# Side-chain requirements of an antibody Fv against a bacterial glyoxalase-family protein

The binder covers a surface built from a helix, an adjoining strand and a polar loop on its target, a bacterial glyoxalase/bleomycin resistance protein/dioxygenase. The heavy chain of the antibody Fv lies over the loop and the end of the helix, while the light chain spans the helix and strand.

Target sequence: MKIEHFACQVADADAVASWYSQHLGFTVKRSGEAGYPMHFLLDQSGEVMIEFYTNPSIETPVYSAMNPLVFHIAFVCDDPETTTTRLCAAGAALVSGPDETAAGDKLAMLRDPWGLAIQLCQRATPML

Starting design: VH: QVQLQESGPGLVKPSETLSLTCTVSGFSVKMYALHWVRQAPGKGLEWLGVIFTSGDTDYNTPFTSRLTISVDTSKNQFSLKLSSVTAADTAVYYCARLDLDYFDHWGQGTLVTVSS VL: EIVLTQSPDFQSVTPKEKVTITCRASQSVLSNLHWYQQKPDQSPKLLIKHATTLESGIPSRFSGSGSGTDFTLTINSLEAEDAATYYCQQALLLPFTFGQGTKLEIK

Co-folded model of the target and the binder:
């Protein structure tokens, strides 16, 4: 089995899709019909997607109220310090780090502009 | 400094396979989605396809049966093969690096002429 | 696929004039639209990313505006070196597409 996608209900799927494309390098593989706010975003690997949608029948979580350890999306990152600075200038908020672990990994936890927890990972030994 | 350079034969006969290599320096081909774009003489830019960091590819619809993009990570190169070429495939071919969602660096371009 | 239509196809311009080039998308591309400059016998060069953000090293006389389907590239005081072909490009949806180009020449 391979992960094809994760899906997240968001308040503004168009704005979220635009932000992730512009600042994390995702590409929209498929969108909903005209006026349906849904986007499948493909990451740099071309193998994993995030689906963001605004379904009016579903309540949007208050992501900023969720502990990041309950749910976050982690990305491979070459330079967590520079990337943290750039993402915060783009409307993200720093939660913790970048800090080095005992294993030599550099990790930073942020929230995107909608409060969704995202993690930047620079591993001492790449896991992927 | 980031550089991309196309290389390959400038003349290809009709019905044969056009084959180009892009040699990159200043970054690893494993870290970026890498693209081919072409421009027929006096015409606009046409996106051909992409190879993702996994090695997966996506090709523009007219080329899905003829185009192959591949990567050689040991040589830090990626390549283009276009089979069954005609005069309509005469163009300047560019390799380009996608950073986030824009092409931040392009090769110099190489003209490939399809002629008997 | 998303079709991008530029206007005009060609414009002969005088230095110091304000130049406006438009790009219209067949469906919304949000703000995921970029502008490139291509001088004769050169590769394209990124000018503006995400509709409005000037690329580092590009003169401030260049600016971009718009979102959704209607976008504009503006050169506020044209210099002779700005004679080139200009392309808009959408990067929202594969396949990526370019406008047909707008050629600027100096009178």
């Amino acid at each position: 089995m391979k992960i094809e996608h994760f899906a997240c209900q968001v308040a503004d799927a168009d704005a979220v899709a635009s932000w992730y494309s512009q600042h994390l390098g995702f590409t929209v593989k498929r969108s909903g019909e005209a006026g349906y706010p849904m986007h499948f975003l493909l990451d740099q690997s071309g193998e994993v997607m995030i689906e963001f949608y605004t379904n009016p029948s579903i309540e949007t979580p208050v992501y900023s109220a969720m502990n990041p350890l309950v749910f976050h999306i982690a990305f491979v990152c070459d330079d967590p310090e520079t990337t943290t600075t750039r993402l915060c200038a783009a409307g993200a908020a720093l939660v913790s780090g970048p800090d080095e672990t005992a294993a030599g990994d550099k990790l930073a936890m942020l929230r995107d502009p909608w409060g969704l927890a995202i993690q930047l990972c620079q591993r001492a030994t790449p896991m992927l | 400094q980031v550089q991309l350079q196309e290389s390959g034969p400038g003349l290809v006969k009709p019905s044969e396979t056009l084959s180009l290599t892009c040699t990159v320096s200043g970054f690893s081909v494993k870290m970026y989605a890498l693209h081919w774009v072409r421009q027929a003489p006096g015409k606009g830019l046409e996106w051909l396809g992409v190879i993702f960091t996994s090695g997966d590819t996506d090709y523009n619809t007219p080329f899905t049966s003829r185009l192959t993009i591949s990567v050689d990570t040991s040589k830090n190169q990626f390549s283009l093969k276009l089979s069954s070429v005609t005069a309509a495939d005469t163009a300047v071919y560019y390799c380009a690096r996608l950073d986030l969602d824009y092409f931040d660096h392009w090769g110099q371009g190489t003209l490939v002429t399809v002629s008997s | 696929e998303i079709v991008l239509t530029q206007s005009p196809d060609f414009q002969s311009v005088t230095p110091k004039e304000k130049v406006t080039i438009t790009c219209r998308a067949s469906q919304s591309v949000l703000s995921n639209l970029h502008w490139y400059q291509q001088k004769p016998d050169q590769s394209p060069k990124l000018l503006i990313k995400h509709a409005t953000t000037l690329e580092s090293g590009i003169p401030s006389r260049f600016s971009g505006s718009g979102s959704g389907t209607d976008f504009t590239l503006t050169i506020n005081s044209l210099e002779a070196e700005d004679a080139a072909t200009y392309y808009c490009q959408q990067a929202l949806l594969l396949p990526f597409t370019f406008g047909q180009g707008t050629k600027l020449e100096i009178k």

Residues are numbered sequentially along each chain, not by an antibody scheme. On the target, the helix presents residues from D14 to L24, the strand T27 to S31, and the loop D43 to E47. All structures and effects described here come from computation rather than experiment. Each round compares a mutation with the baseline, the best design up to that point.

## 1. Heavy-chain L100→F

Heavy-chain L100→F is predicted to be strongly deleterious. This CDR-H3 leucine rests against target Q22, H23, L24 and G25 at the end of the helix, and also reaches R86. The phenylalanine variant cannot be placed reliably, so its contacts are unknown, but a rigid ring may be too bulky for the site.

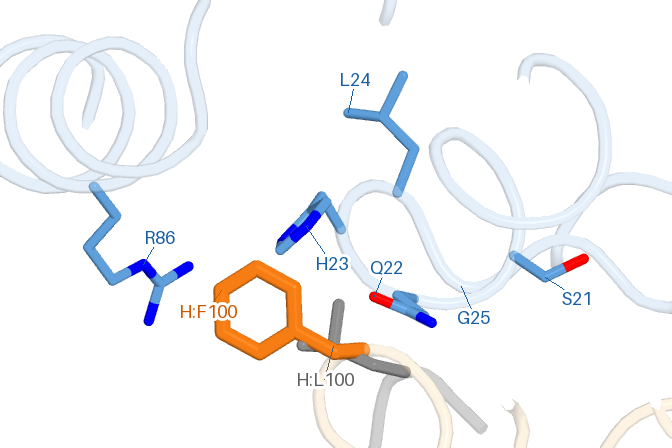
Heavy-chain L100→F beside target S21 to G25 and R86, with the old side chain gray, the new one orange and target residues blue. Each close-up shows one of several predicted models, with close polar atoms joined by dashes; the discussion ignores those that don't recur across predictions.

## 2. Heavy-chain S54→N

In CDR-H2, heavy-chain S54→N is expected to reduce affinity sharply. Serine hydrogen-bonds to the backbone of target S45 and lies against S45 and E47. No dependable complex emerges with asparagine, perhaps because the longer amide cannot sit so close to the loop.

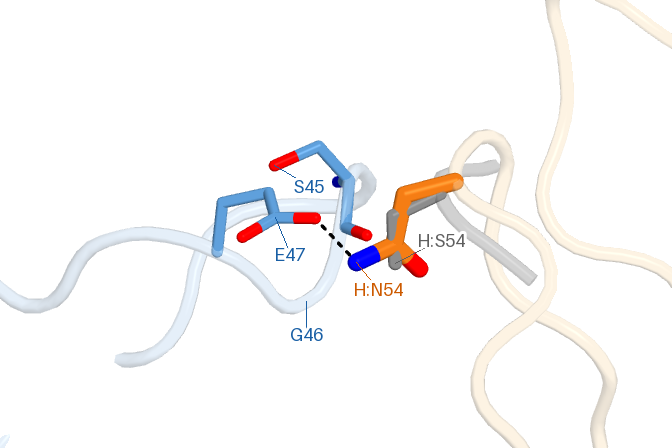
Heavy-chain S54→N with target S45, G46 and E47.

## 3. Heavy-chain L100→N

A large loss of affinity is predicted for heavy-chain L100→N. The variant's binding geometry is uncertain. Asparagine is close to leucine in size, which suggests that packing against target Q22 to G25 also depends on nonpolar character.

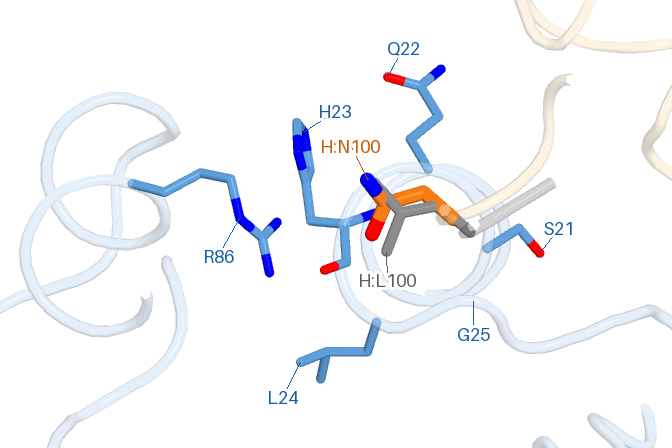
Heavy-chain L100→N near target S21 to G25 and R86.

## 4. Light-chain N32→H

Light-chain N32→H, in CDR-L1, is predicted to be highly deleterious. Asparagine forms a hydrogen bond with target S18, whereas the histidine variant has no trustworthy placement. Although histidine is also polar, its ring may not reproduce the geometry of the amide.

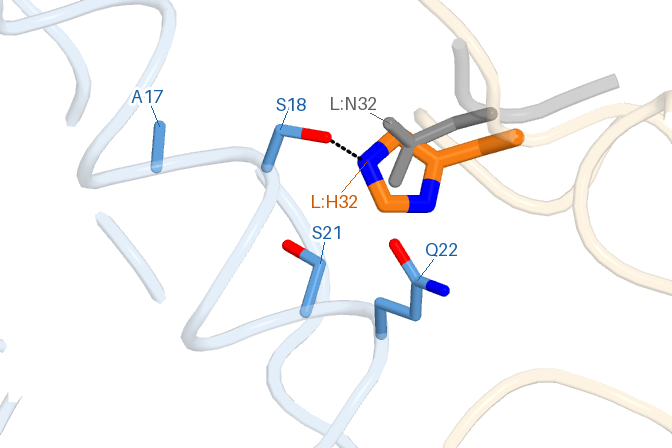
Light-chain N32→H facing target A17, S18, S21 and Q22.

## 5. Heavy-chain T53→Y

Heavy-chain T53→Y is predicted to be neutral, and the starting design remains the baseline. The CDR-H2 threonine touches target Q44 and hydrogen-bonds to its backbone. Tyrosine gives up that bonding and lies against Q44 and S45, while heavy-chain S54 loses its packing with target S45. The broader ring plausibly offsets these losses.

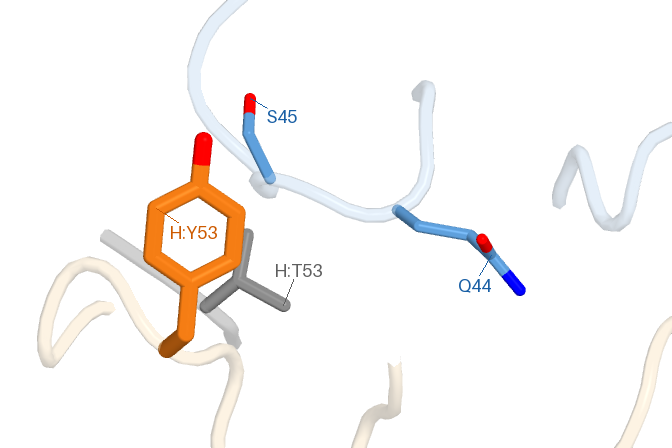
Heavy-chain T53→Y with target Q44 and S45.

## 6. Light-chain L92→F

Light-chain L92→F is expected to enhance affinity greatly and enters the baseline. The CDR-L3 leucine contacts target V28 and shares a backbone hydrogen bond with it. Phenylalanine instead meets target H39, the backbone bond to V28 passes to light-chain L94, and light-chain L93 reaches target R30.

Across the interface, heavy-chain M31 gains a backbone hydrogen bond to target Q44, and heavy-chain D56 stops pressing against the like-charged target E47. The benefit may therefore reflect both aromatic packing and a small reseating of the Fv.

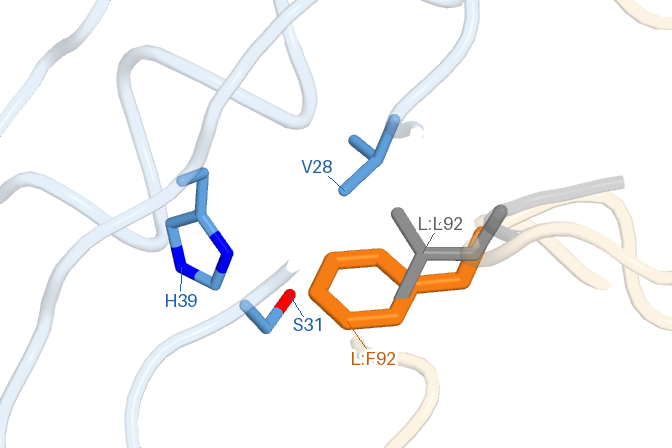
Light-chain L92→F among target V28, S31 and H39.

## 7. Heavy-chain D101→Q

Predicted affinity falls steeply with heavy-chain D101→Q. The CDR-H3 aspartate touches only target S21; glutamine also reaches G25, F26 and T27, hydrogen-bonding to T27 and the F26 backbone. However, light-chain S31 and N32 lose their hydrogen bonds to target Q22 and S18, respectively, and heavy-chain L100 leaves target G25. The local gains appear to cost the binder its hold on the helix.

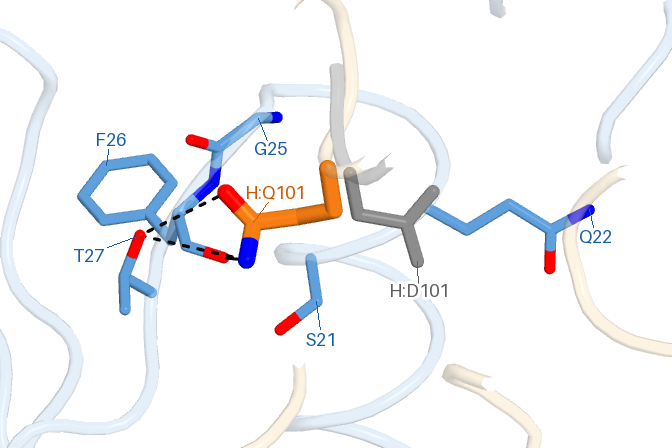
Heavy-chain D101→Q beside target S21, Q22 and G25 to T27.

## 8. Light-chain N32→L

Light-chain N32→L is predicted to be severely deleterious. Leucine lies against target S21 and Q22 but cannot keep the hydrogen bond to S18. Light-chain S31 also loses its bond to target Q22, and both heavy-chain M31 and T53 lose interactions with target Q44. Nonpolar contact seems a poor substitute for hydrogen bonding on this face of the helix.

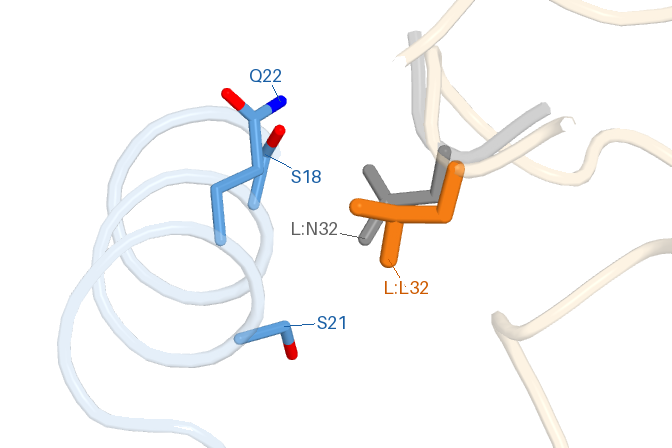
Light-chain N32→L with target S18, S21 and Q22.

## 9. Heavy-chain L98→R

Heavy-chain L98→R is predicted to be beneficial and is carried forward. Leucine at this CDR-H3 position makes no persistent target contact, whereas arginine hydrogen-bonds to target T27. Light-chain F92 also gains contact with target A17. The long side chain and its polar tip probably bridge a gap that leucine leaves open.

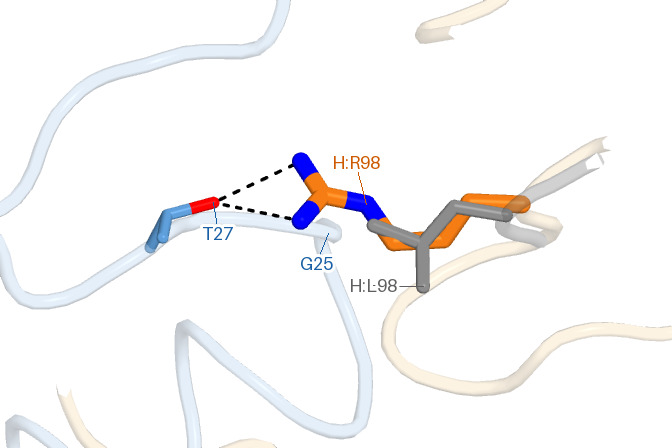
Heavy-chain L98→R near target G25 and T27.

## 10. Heavy-chain L100→D

Heavy-chain L100→D is expected to reduce affinity substantially. Aspartate keeps contact with target Q22 and H23 but not L24, G25 or R86, and light-chain F92 separates from target A17 and S18. No salt bridge to R86 appears, so the cost of partly burying a charge probably goes unpaid.

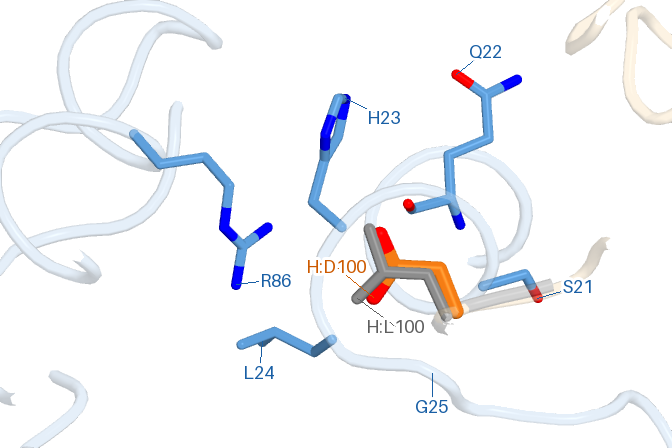
Heavy-chain L100→D alongside target S21 to G25 and R86.

## 11. Heavy-chain D56→N

Little change in affinity is expected from heavy-chain D56→N, and it is not retained. The mutation removes a CDR-H2 negative charge near target E47, and the amide contacts G46 and hydrogen-bonds to its backbone. These apparently favorable changes do not explain the neutral result.

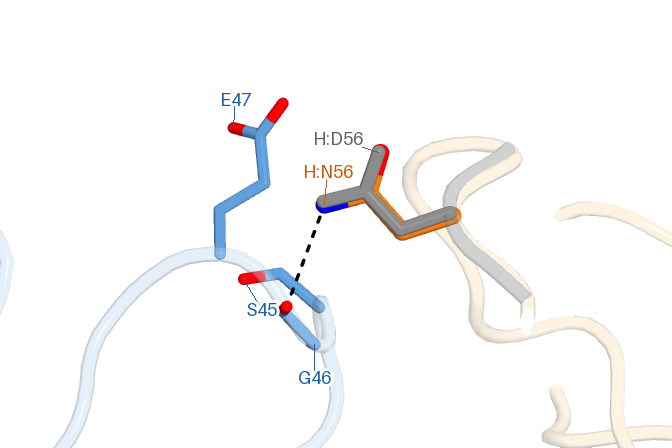
Heavy-chain D56→N with target S45, G46 and E47.

## 12. Light-chain N32→L

On the baseline that now contains heavy-chain R98, light-chain N32→L is predicted to be deleterious. Here asparagine hydrogen-bonds to target S18 and Q22, while leucine merely rests against S21 and Q22. Some packing is gained elsewhere, but hydrogen bonds are also lost at heavy-chain S54 and R98 and light-chain S31. The amide may help to position a wider polar network.

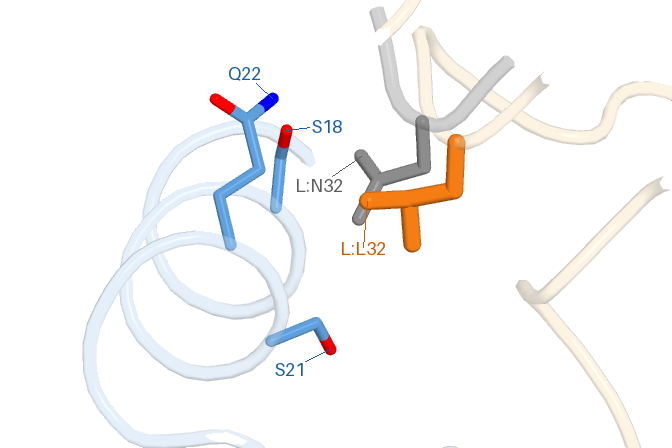
Light-chain N32→L facing target S18, S21 and Q22.

## 13. Light-chain F96→Y

Light-chain F96→Y is expected to enhance affinity and joins the baseline. The CDR-L3 phenylalanine sits against target T27, which tyrosine only grazes, and light-chain F92 loses contact with target A17. The contacts offer no clear reason for the gain.

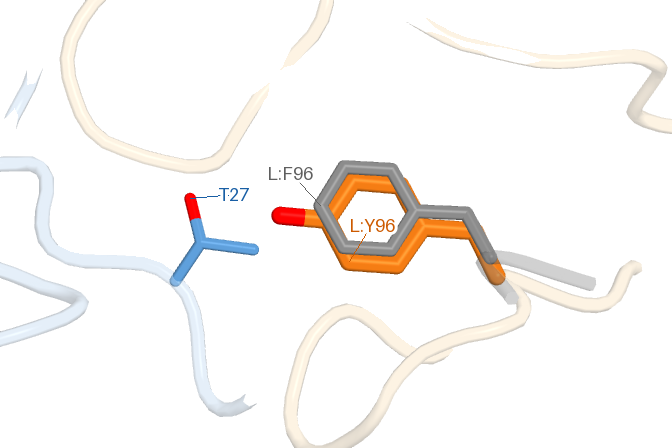
Light-chain F96→Y next to target T27.

## 14. Heavy-chain R98→S

A strongly deleterious effect is predicted for heavy-chain R98→S, so arginine stays. In this baseline it hydrogen-bonds to target T27 and the G25 backbone; serine makes no lasting contact, presumably for lack of reach. Light-chain Y96 gains packing with target T27, but heavy-chain F52 loses it, and heavy-chain M31 and T53 lose interactions with target Q44.

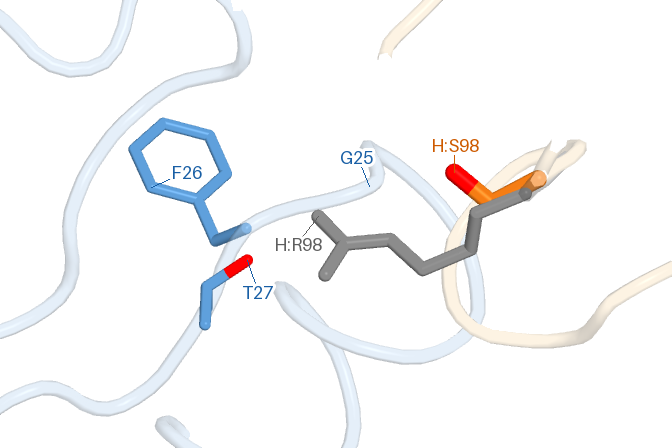
Heavy-chain R98→S near target G25, F26 and T27.

## The preferred design and what the target requires

The best design combines light-chain L92→F + F96→Y with heavy-chain L98→R and is predicted to bind far more strongly than the starting design.

Final sequence: VH: QVQLQESGPGLVKPSETLSLTCTVSGFSVKMYALHWVRQAPGKGLEWLGVIFTSGDTDYNTPFTSRLTISVDTSKNQFSLKLSSVTAADTAVYYCARRDLDYFDHWGQGTLVTVSS VL: EIVLTQSPDFQSVTPKEKVTITCRASQSVLSNLHWYQQKPDQSPKLLIKHATTLESGIPSRFSGSGSGTDFTLTINSLEAEDAATYYCQQAFLLPYTFGQGTKLEIK

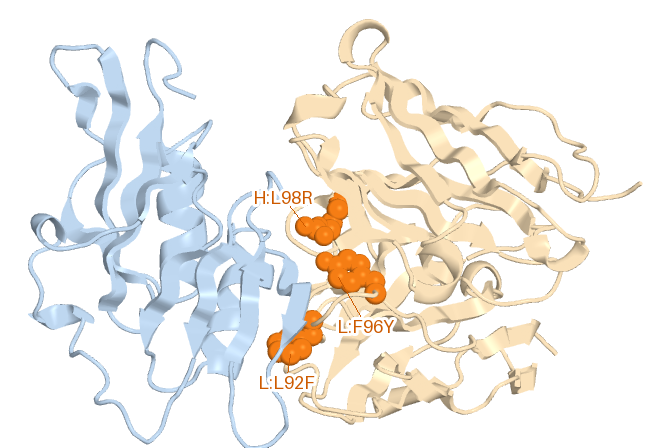
The final complex, with the target pale blue, the binder pale orange and side chains that differ from the start as orange spheres.

Against the target helix, the predictions favor a medium-sized aliphatic side chain at heavy-chain 100 and a small hydrogen-bonding amide at light-chain 32. Along the strands, they favor an aromatic ring at light-chain 92 to meet target H39, a long hydrogen-bond donor at heavy-chain 98 to reach target T27 and nearby G25, and tyrosine at light-chain 96. At the loop, compact serine is preferred at heavy-chain 54, while heavy-chain 53 and 56 tolerate the alternatives examined. Heavy-chain F52 packs along this loop and heavy-chain D58 forms a salt bridge with target K29, although neither is tested by mutation.

The predictions argue against aromatic, polar or acidic replacements for heavy-chain L100, histidine or leucine at light-chain 32, and shortening heavy-chain R98. They also disfavor glutamine at heavy-chain 101, whose added contacts come with the loss of hydrogen bonds to the helix.